The target was indole-3-glycerol-phosphate synthase from Desulfurella, with the sequence: MLPEEIKALKLKAIEDKKKSLPVHILEMGLNMLYKEPINLKEVFSQGFCEIIEIKNFNQARSYEIDKNTSALIINSDEVFLNGSLENISFAKESFNLPIIARDYFLEEYQVYLSRIYQADGIIIEPSLINNETLEKISLLSLAMGIEPIFNIRTQSDIERLNKFDFASTFIFEDTNLISNIDKPKLNLFYDTENKENLVKMGVRLFIRILI

The starting binder was a nanobody (VHH), with the sequence: QVQLVESGGGLVQPGGSLRLSCAASGFDSERLQYIGMGWFRQAPGQGLEAVAAIAAGGLLTYYADSVKGRFTISRDNSKNTLYLQMNSLRAEDTAVYYCAAKERGGIRRPSNYDYWGQGTLVTVSS

This is the structural model for those sequences.
Amino acid sequence: MLPEEIKALKLKAIEDKKKSLPVHILEMGLNMLYKEPINLKEVFSQGFCEIIEIKNFNQARSYEIDKNTSALIINSDEVFLNGSLENISFAKESFNLPIIARDYFLEEYQVYLSRIYQADGIIIEPSLINNETLEKISLLSLAMGIEPIFNIRTQSDIERLNKFDFASTFIFEDTNLISNIDKPKLNLFYDTENKENLVKMGVRLFIRILI
Amino acid sequence: QVQLVESGGGLVQPGGSLRLSCAASGFDSERLQYIGMGWFRQAPGQGLEAVAAIAAGGLLTYYADSVKGRFTISRDNSKNTLYLQMNSLRAEDTAVYYCAAKERGGIRRPSNYDYWGQGTLVTVSS
């Protein structure tokens, strides 16, 4: 599926969501929150961290999560990833861990939703949005105490993000791209057969997939 | 260089009202709407207490339980000014009030705030 097709379908779903859950209702929900997000940068600065990504989270299923797990990645997108925002809040209550929402973030409205459902971080796909939108979503996320985490797929993503001082936490799949970021950074990698080389390069944050 | 300057403190009788102002300067104008700002207070012999905070263009607010319904935080982005309207003042509201600002993190914890004003004294006394 082309990025523009993903964007078009997701934007339609967001507009439909706004009809049933308009911004002024979100404002009421934000003002009722008593817990602040967990500081993910502090958590990830403690040394080696294992992050578990649960691809198809099911609230009725029992998951065996290692006690050494630092955070969970849970899908909140209902359109493509078979997720929901309710899965974020359910996982937060069930595991008492930092929760990172994976979605297609296209506008600020979704950041408000992520805060209300108690995400501690959000995964942003830079290739789906322009620099203005990238900045708006990222600055709003930071203002709400939610860590913006950038999924780096290409050299072009790095070149765009190097222009912004808010971009400091990244997900990589390609080890050759890590050396091209000039800023202090927290680099998350999927657990691979190349793990020992990544550790030698200074990587301490690893994502393991749990279906 | 970021600067925060409080004003509006003073002596007031119990049940009275006071409005604190905090002029902010030195922030990037395009980021100003996302900057969190708050009021913190310290009574003699006490630790620093969060009173009220506002972020995300006004959409995220916090009030300490002891001030809910009596104090209102607000912000005028065109003037880069934070306000605290304090009504129904009590003796226990006596403290030095500090304005603070942050660019990231939650709005309630003093340790998330990187920029602080000098403070303004509020005395509630008959």

The site consisted mainly of helices and loops, where nonpolar target residues such as Leu139, Leu140, Ala143 and Met144 were accompanied by charged ones, including Glu36, Lys41, Glu42 and Glu135. Numbering is sequential along each chain and follows no antibody scheme. All structures, and all judgements of whether binding rose, fell or held steady, were computed rather than measured. Each variant was made from, and compared with, the best nanobody so far, termed the parent sequence.

## Variant 1: p.Asn112Asp

The first swap replaced Asn112 in CDR3, whose contacts were unknown because the starting nanobody could not be placed reliably on the target. The variant was expected to bind about as well as the parent sequence and was not kept. Asp112 only grazed target Asn39, apparently too lightly to matter.

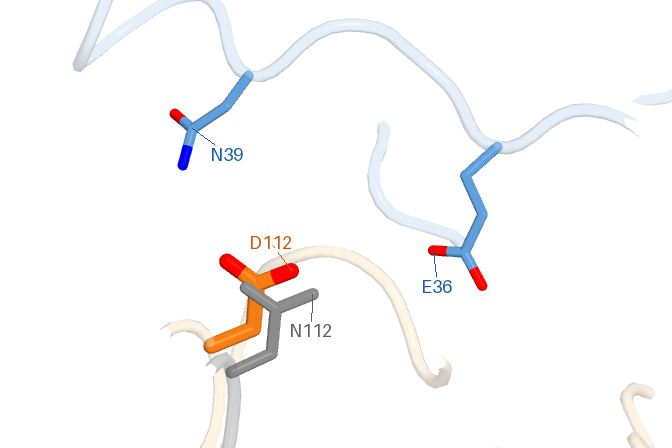
The p.Asn112Asp swap near target Glu36 and Asn39, with the old side chain in gray, the new in orange and target residues in blue. Dashes in these pictures mark polar contacts in a single prediction; the discussion ignores those that don't recur across predictions.

## Variant 2: p.Arg31Lys/p.Tyr34Ile

Two CDR1 residues with no assignable partners were changed, preserving a positive charge at 31 and removing an aromatic ring at 34. Per the model, the pair probably impaired recognition of the target, and it was discarded. The binding geometry remained uncertain, so contacts offered no explanation.

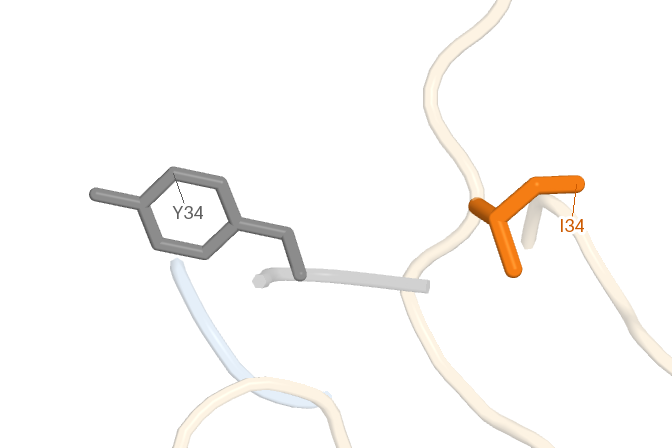
The p.Tyr34Ile swap, with the old binder laid onto the new pose and no target residue close enough to draw.

## Variant 3: p.Leu60Val/p.Asn112Ser

Leu60 in CDR2 and Asn112 in CDR3, both still without defined contacts, received smaller side chains. The change seemed to hurt predicted binding and was dropped. No dependable complex emerged, and the two effects could not be separated.

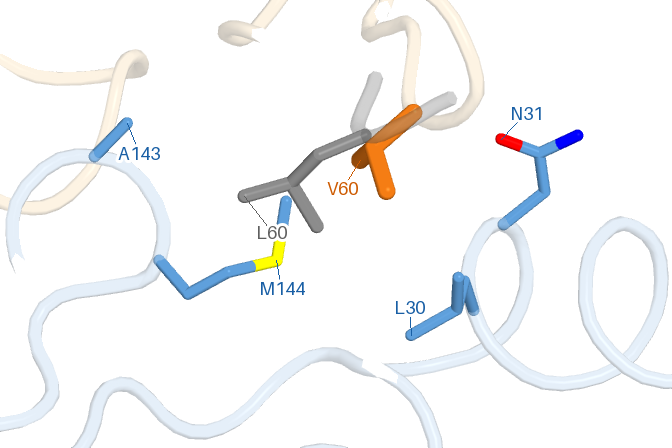
The p.Leu60Val swap with target Leu30, Asn31, Ala143 and Met144.

## Variant 4: p.Arg104Glu

This swap reversed the charge of Arg104 in CDR3, whose surroundings were likewise unresolved. The computed change in binding was a decrease, leaving the parent sequence in place. Glu104 could not be located reliably against the target, so the cause stayed open.

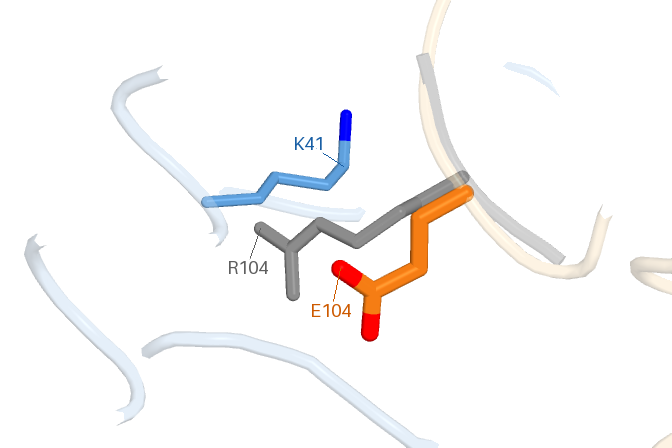
The p.Arg104Glu swap with target Lys41, the old binder laid onto the new pose.

## Variant 5: p.Ala55Val

Ala55 in CDR2, which had no known partner, was enlarged to a branched valine. Our model estimated that this greatly boosted binding, and the variant became the parent sequence. The nanobody now adopted a credible pose, with Val55 resting against target Ala143. Two extra methyl groups plausibly improved the fit over this small nonpolar residue.

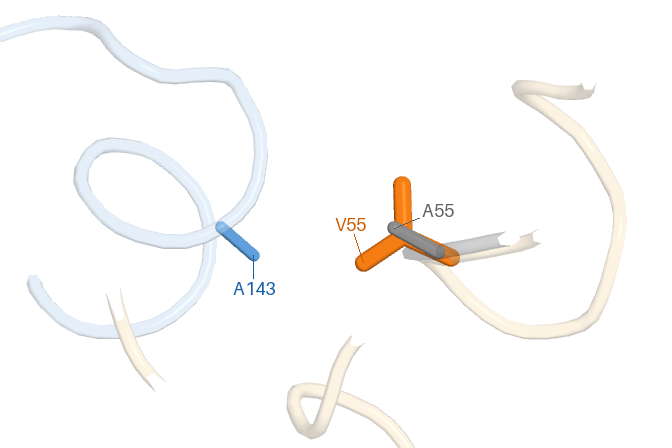
The p.Ala55Val swap with target Ala143.

## Variant 6: p.Val55Tyr/p.Arg104Tyr

Tyrosines replaced Val55, which touched target Ala143, and Arg104, which lay against target Leu142 and near the similarly charged Lys41. The variant was expected to bind far more weakly than the parent sequence and was rejected. Its placement became unreliable. A ring at 55 may have been too bulky, although losing the arginine could also have been responsible.

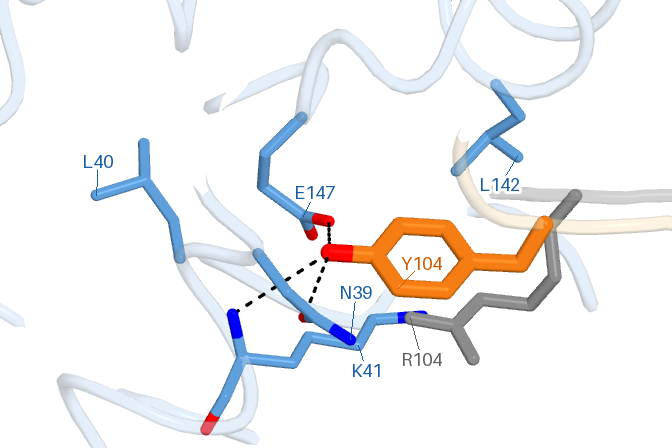
The p.Arg104Tyr swap with target Asn39, Leu40, Lys41, Leu142 and Glu147.

## Variant 7: p.Gly105Lys

Gly105 in CDR3, which shared a backbone-to-backbone hydrogen bond with target Leu142, became lysine. Per the model, recognition was probably severely impaired, so glycine was retained. No trustworthy pose remained, suggesting that this close approach left little room for a long side chain or required the flexibility of glycine.

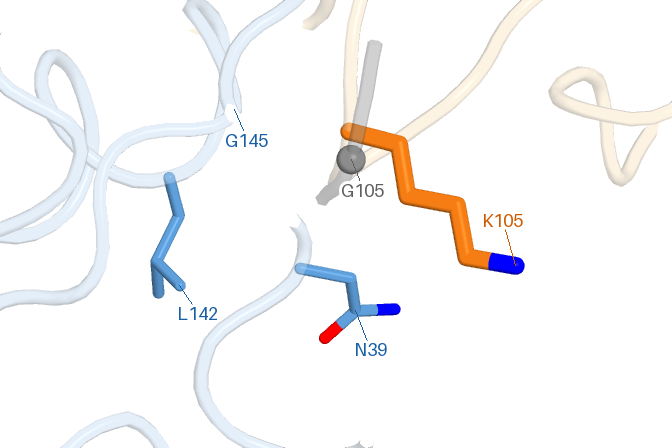
The p.Gly105Lys swap with target Asn39, Leu142 and Gly145.

## Variant 8: p.Gly106His

Histidine replaced the neighbouring Gly106, which only brushed target Glu36 and Gly145. The change seemed to hurt predicted binding badly and was not adopted. The complex again lost definition. Despite its sparse contacts, glycine may have allowed a loop shape that histidine could not.

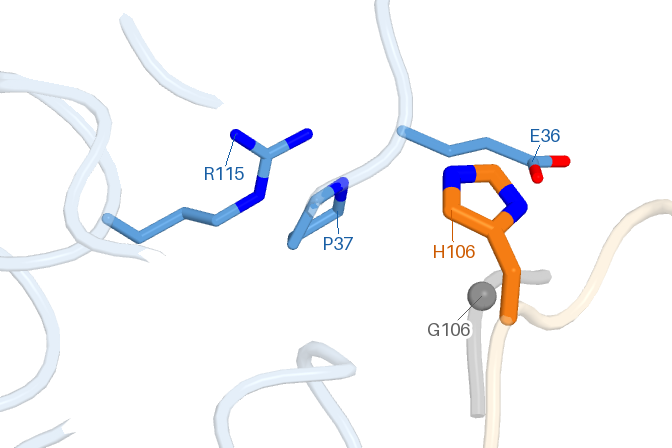
The p.Gly106His swap with target Glu36, Pro37 and Arg115.

## Variant 9: p.Arg31Tyr/p.Thr61Ile

Before these swaps, Arg31 in CDR1 formed salt bridges with target Glu135 and Asp165 and leaned on Leu139, while Thr61 in CDR2 hydrogen-bonded to target Asn31. The computed change in binding was an increase, and both swaps were carried forward.

Tyr31 hydrogen-bonded to target Glu135 and lay against both it and Leu139, whereas Ile61 scarcely reached target Asn31. Elsewhere, binder Arg109 gained a salt bridge to target Glu42, and binder Leu60 lost contact with target Leu30. A ring bearing a hydroxyl may have suited the mixed acidic and nonpolar surface, but neither swap could be credited alone.

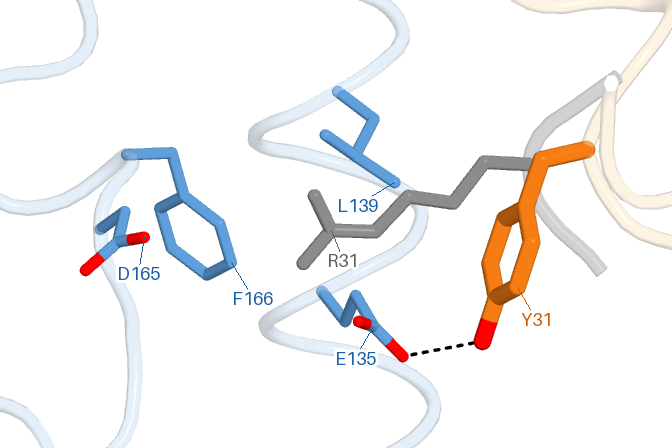
The p.Arg31Tyr swap with target Glu135, Leu139, Asp165 and Phe166.

## Variant 10: p.Ala56Leu

Ala56 in CDR2, which contacted target Tyr112, was extended to leucine. Our model estimated that this boosted binding, making the variant the new parent sequence. Leu56 settled against target Leu140, Ala143 and Met144, probably shielding more hydrophobic surface from water.

The wider interface also shifted. Binder Tyr34 left target Glu108 and Lys136, giving up a hydrogen bond to the former, and gained contact with target Ala143. Binder Arg104 and Asn112 acquired hydrogen bonds to target Ser168 and Asn39, respectively.

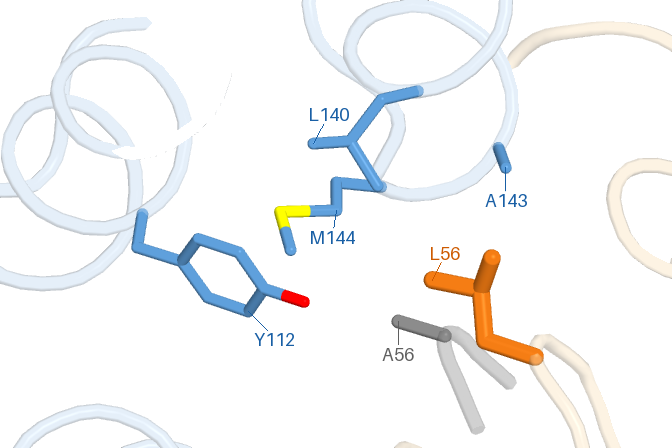
The p.Ala56Leu swap with target Tyr112, Leu140, Ala143 and Met144.

## Variant 11: p.Val55Ala

Val55, by now in only marginal contact with target Ala143, was returned to alanine. The variant was expected to bind far more weakly than the parent sequence, so valine stayed. Even with Leu56 present, no reliable pose survived. So light a contact hardly explained the loss, and valine may instead have supported the shape of CDR2.

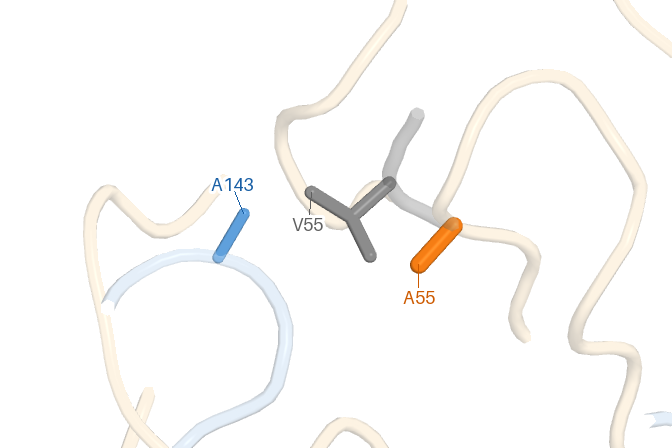
The p.Val55Ala swap with target Ala143.

## Variant 12: p.Tyr34Phe

This swap removed the hydroxyl from Tyr34, which sat against target Leu139, Leu140 and Ala143. Per the model, it probably impaired recognition, and tyrosine was kept. Phe34 touched the same residues, so the contacts did not account for the preference.

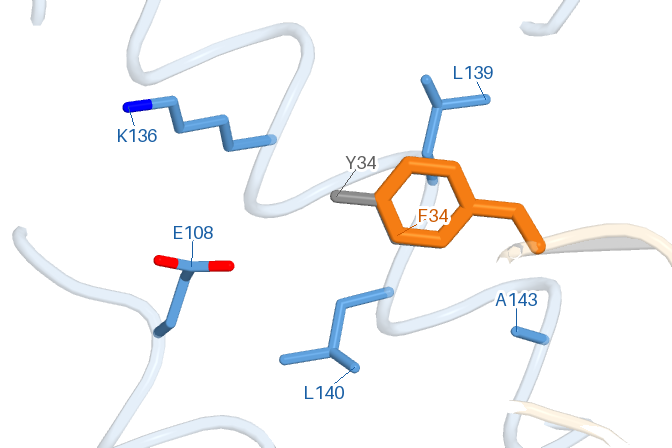
The p.Tyr34Phe swap with target Glu108, Lys136, Leu139, Leu140 and Ala143.

## Variant 13: p.Tyr31Arg/p.Arg104Glu

Tyr31, the partner of target Glu135 and Leu139, reverted to arginine. Glutamate replaced Arg104, which touched target Lys41 and Leu142, formed a salt bridge with Glu147 and hydrogen-bonded to Ser168. The combination seemed to hurt predicted binding greatly and was discarded.

Arg31 recovered its salt bridges to target Glu135 and Asp165. Glu104 paired with target Lys41 but lost the bond to Ser168 and sat near the negative Glu147. Binder Gly105 also regained its backbone bond to target Leu142, and binder Arg108 formed a salt bridge with target Glu36. Repulsion at 104, loss of the ring at 31, or both may have outweighed these gains.

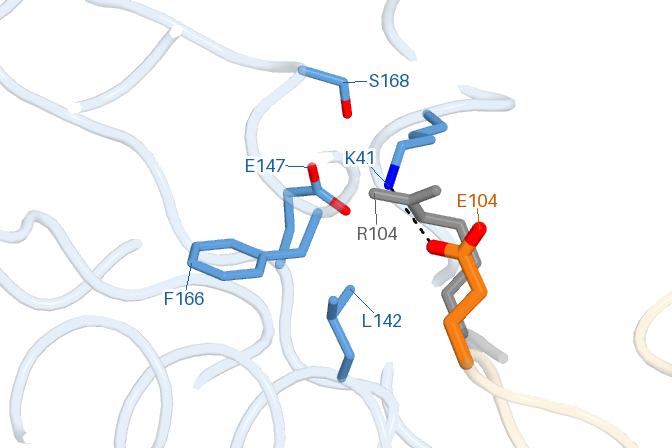
The p.Arg104Glu swap with target Lys41, Leu142, Glu147, Phe166 and Ser168.

## Variant 14: p.Leu59Ser

Leu59 in CDR2, which lay against target Glu27, Leu30 and Tyr112, became a small polar serine. Computed binding was essentially unchanged, and the parent sequence was retained. Ser59 made a backbone hydrogen bond to target Asn31, perhaps offsetting the lost packing.

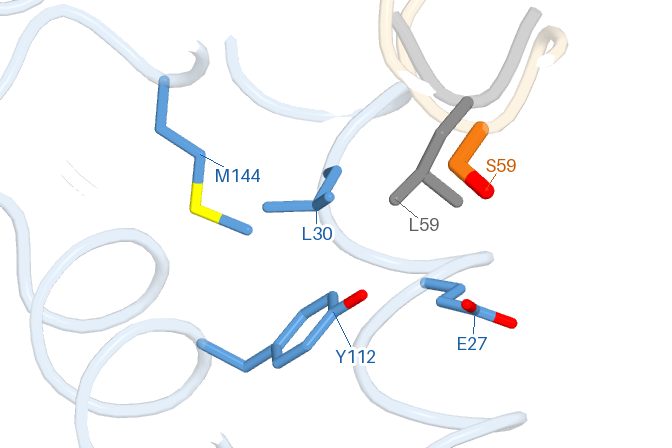
The p.Leu59Ser swap with target Glu27, Leu30, Tyr112 and Met144.

## Variant 15: p.Tyr31Arg/p.Leu56Pro

Arginine again replaced Tyr31 beside target Glu135 and Leu139, while proline replaced Leu56, which covered target Leu140, Ala143 and Met144. Our model estimated that the pair sharply diminished binding, and it was rejected.

Arg31 touched target Leu139 and paired with Asp165, but Pro56 merely skimmed target Ala143. Binder Tyr34 moved back to target Glu108 and Lys136, and binder Arg104 lost its packing against target Lys41 and its salt bridge to Glu147. Lost hydrophobic coverage and a constrained backbone were plausible causes, although the swap at 31 may have contributed.

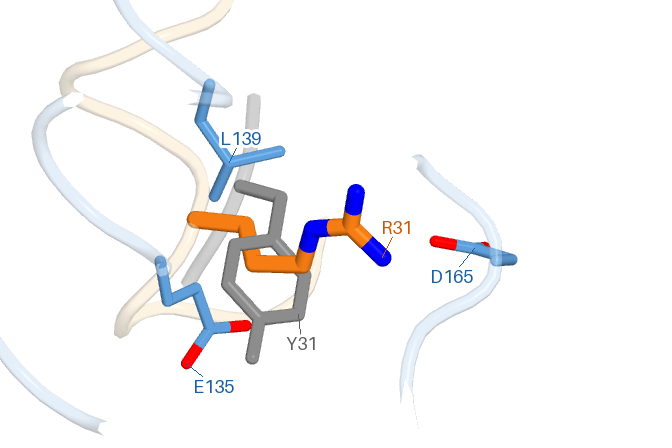
The p.Tyr31Arg swap with target Glu135, Leu139 and Asp165.

## Variant 16: p.Val55Phe/p.Arg109Phe

Phenylalanines replaced Val55, lightly touching target Ala143, and Arg109, the salt-bridge partner of target Glu42. The variant was expected to bind far more weakly than the parent sequence and was not kept. It could not be positioned with confidence, possibly because of crowding at 55, the missing charge at 109, or both.

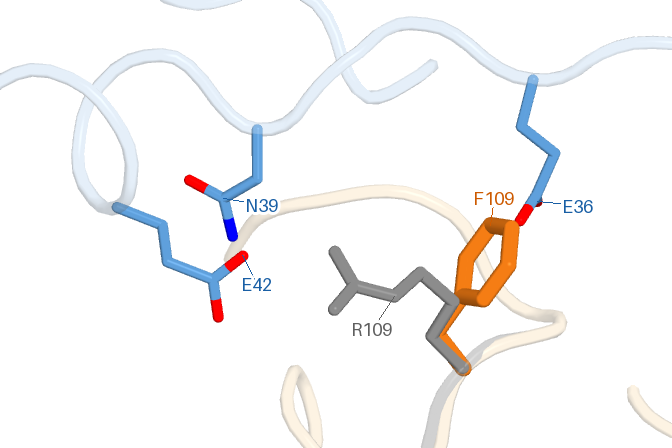
The p.Arg109Phe swap with target Glu36, Asn39 and Glu42, the variant laid onto the earlier design's pose.

## The resulting design and the target's preferences

The best design overall was variant 10, carrying p.Arg31Tyr/p.Ala55Val/p.Ala56Leu/p.Thr61Ile relative to the start. It had a confidently modelled interface and far better predicted binding than the starting nanobody. Its sequence was: QVQLVESGGGLVQPGGSLRLSCAASGFDSEYLQYIGMGWFRQAPGQGLEAVAAIVLGGLLIYYADSVKGRFTISRDNSKNTLYLQMNSLRAEDTAVYYCAAKERGGIRRPSNYDYWGQGTLVTVSS

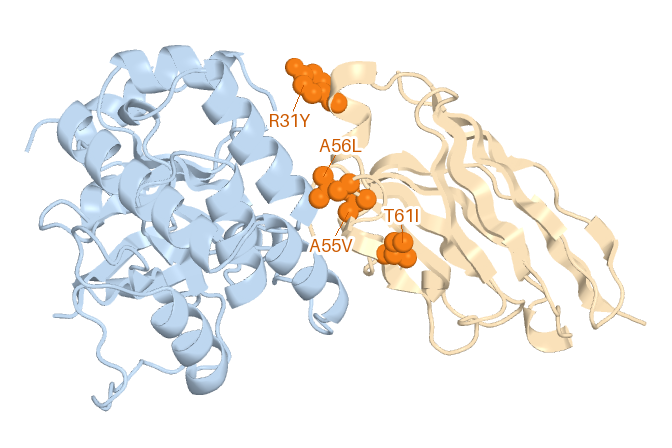
The final complex, with the target in pale blue, the binder in pale orange and side chains differing from the start as orange spheres.

The predictions favored hydrophobic coverage of target Leu139, Leu140, Ala143 and Met144. Single swaps supported valine over alanine at binder position 55, leucine over alanine at 56, and tyrosine over phenylalanine at 34. Binder Leu60 and Tyr31 extended this coverage, with Tyr31 also bonding to target Glu135, although neither position was tested alone.

In CDR3, the favored design used largely polar contacts. Arg104 and Arg109 paired with target Glu147 and Glu42, and Asn112 bonded to target Asn39. Lys102 and Arg108 hydrogen-bonded to the target backbone, while the backbones of Ile107 and Arg108 engaged target Glu36.

Serine at 59 was tolerated, as was aspartate at 112 in the starting design. The predictions argued against large side chains in place of binder Gly105 or Gly106 and against glutamate at 104, and, on the weaker evidence of paired swaps, against aromatic rings at 55 and proline at 56.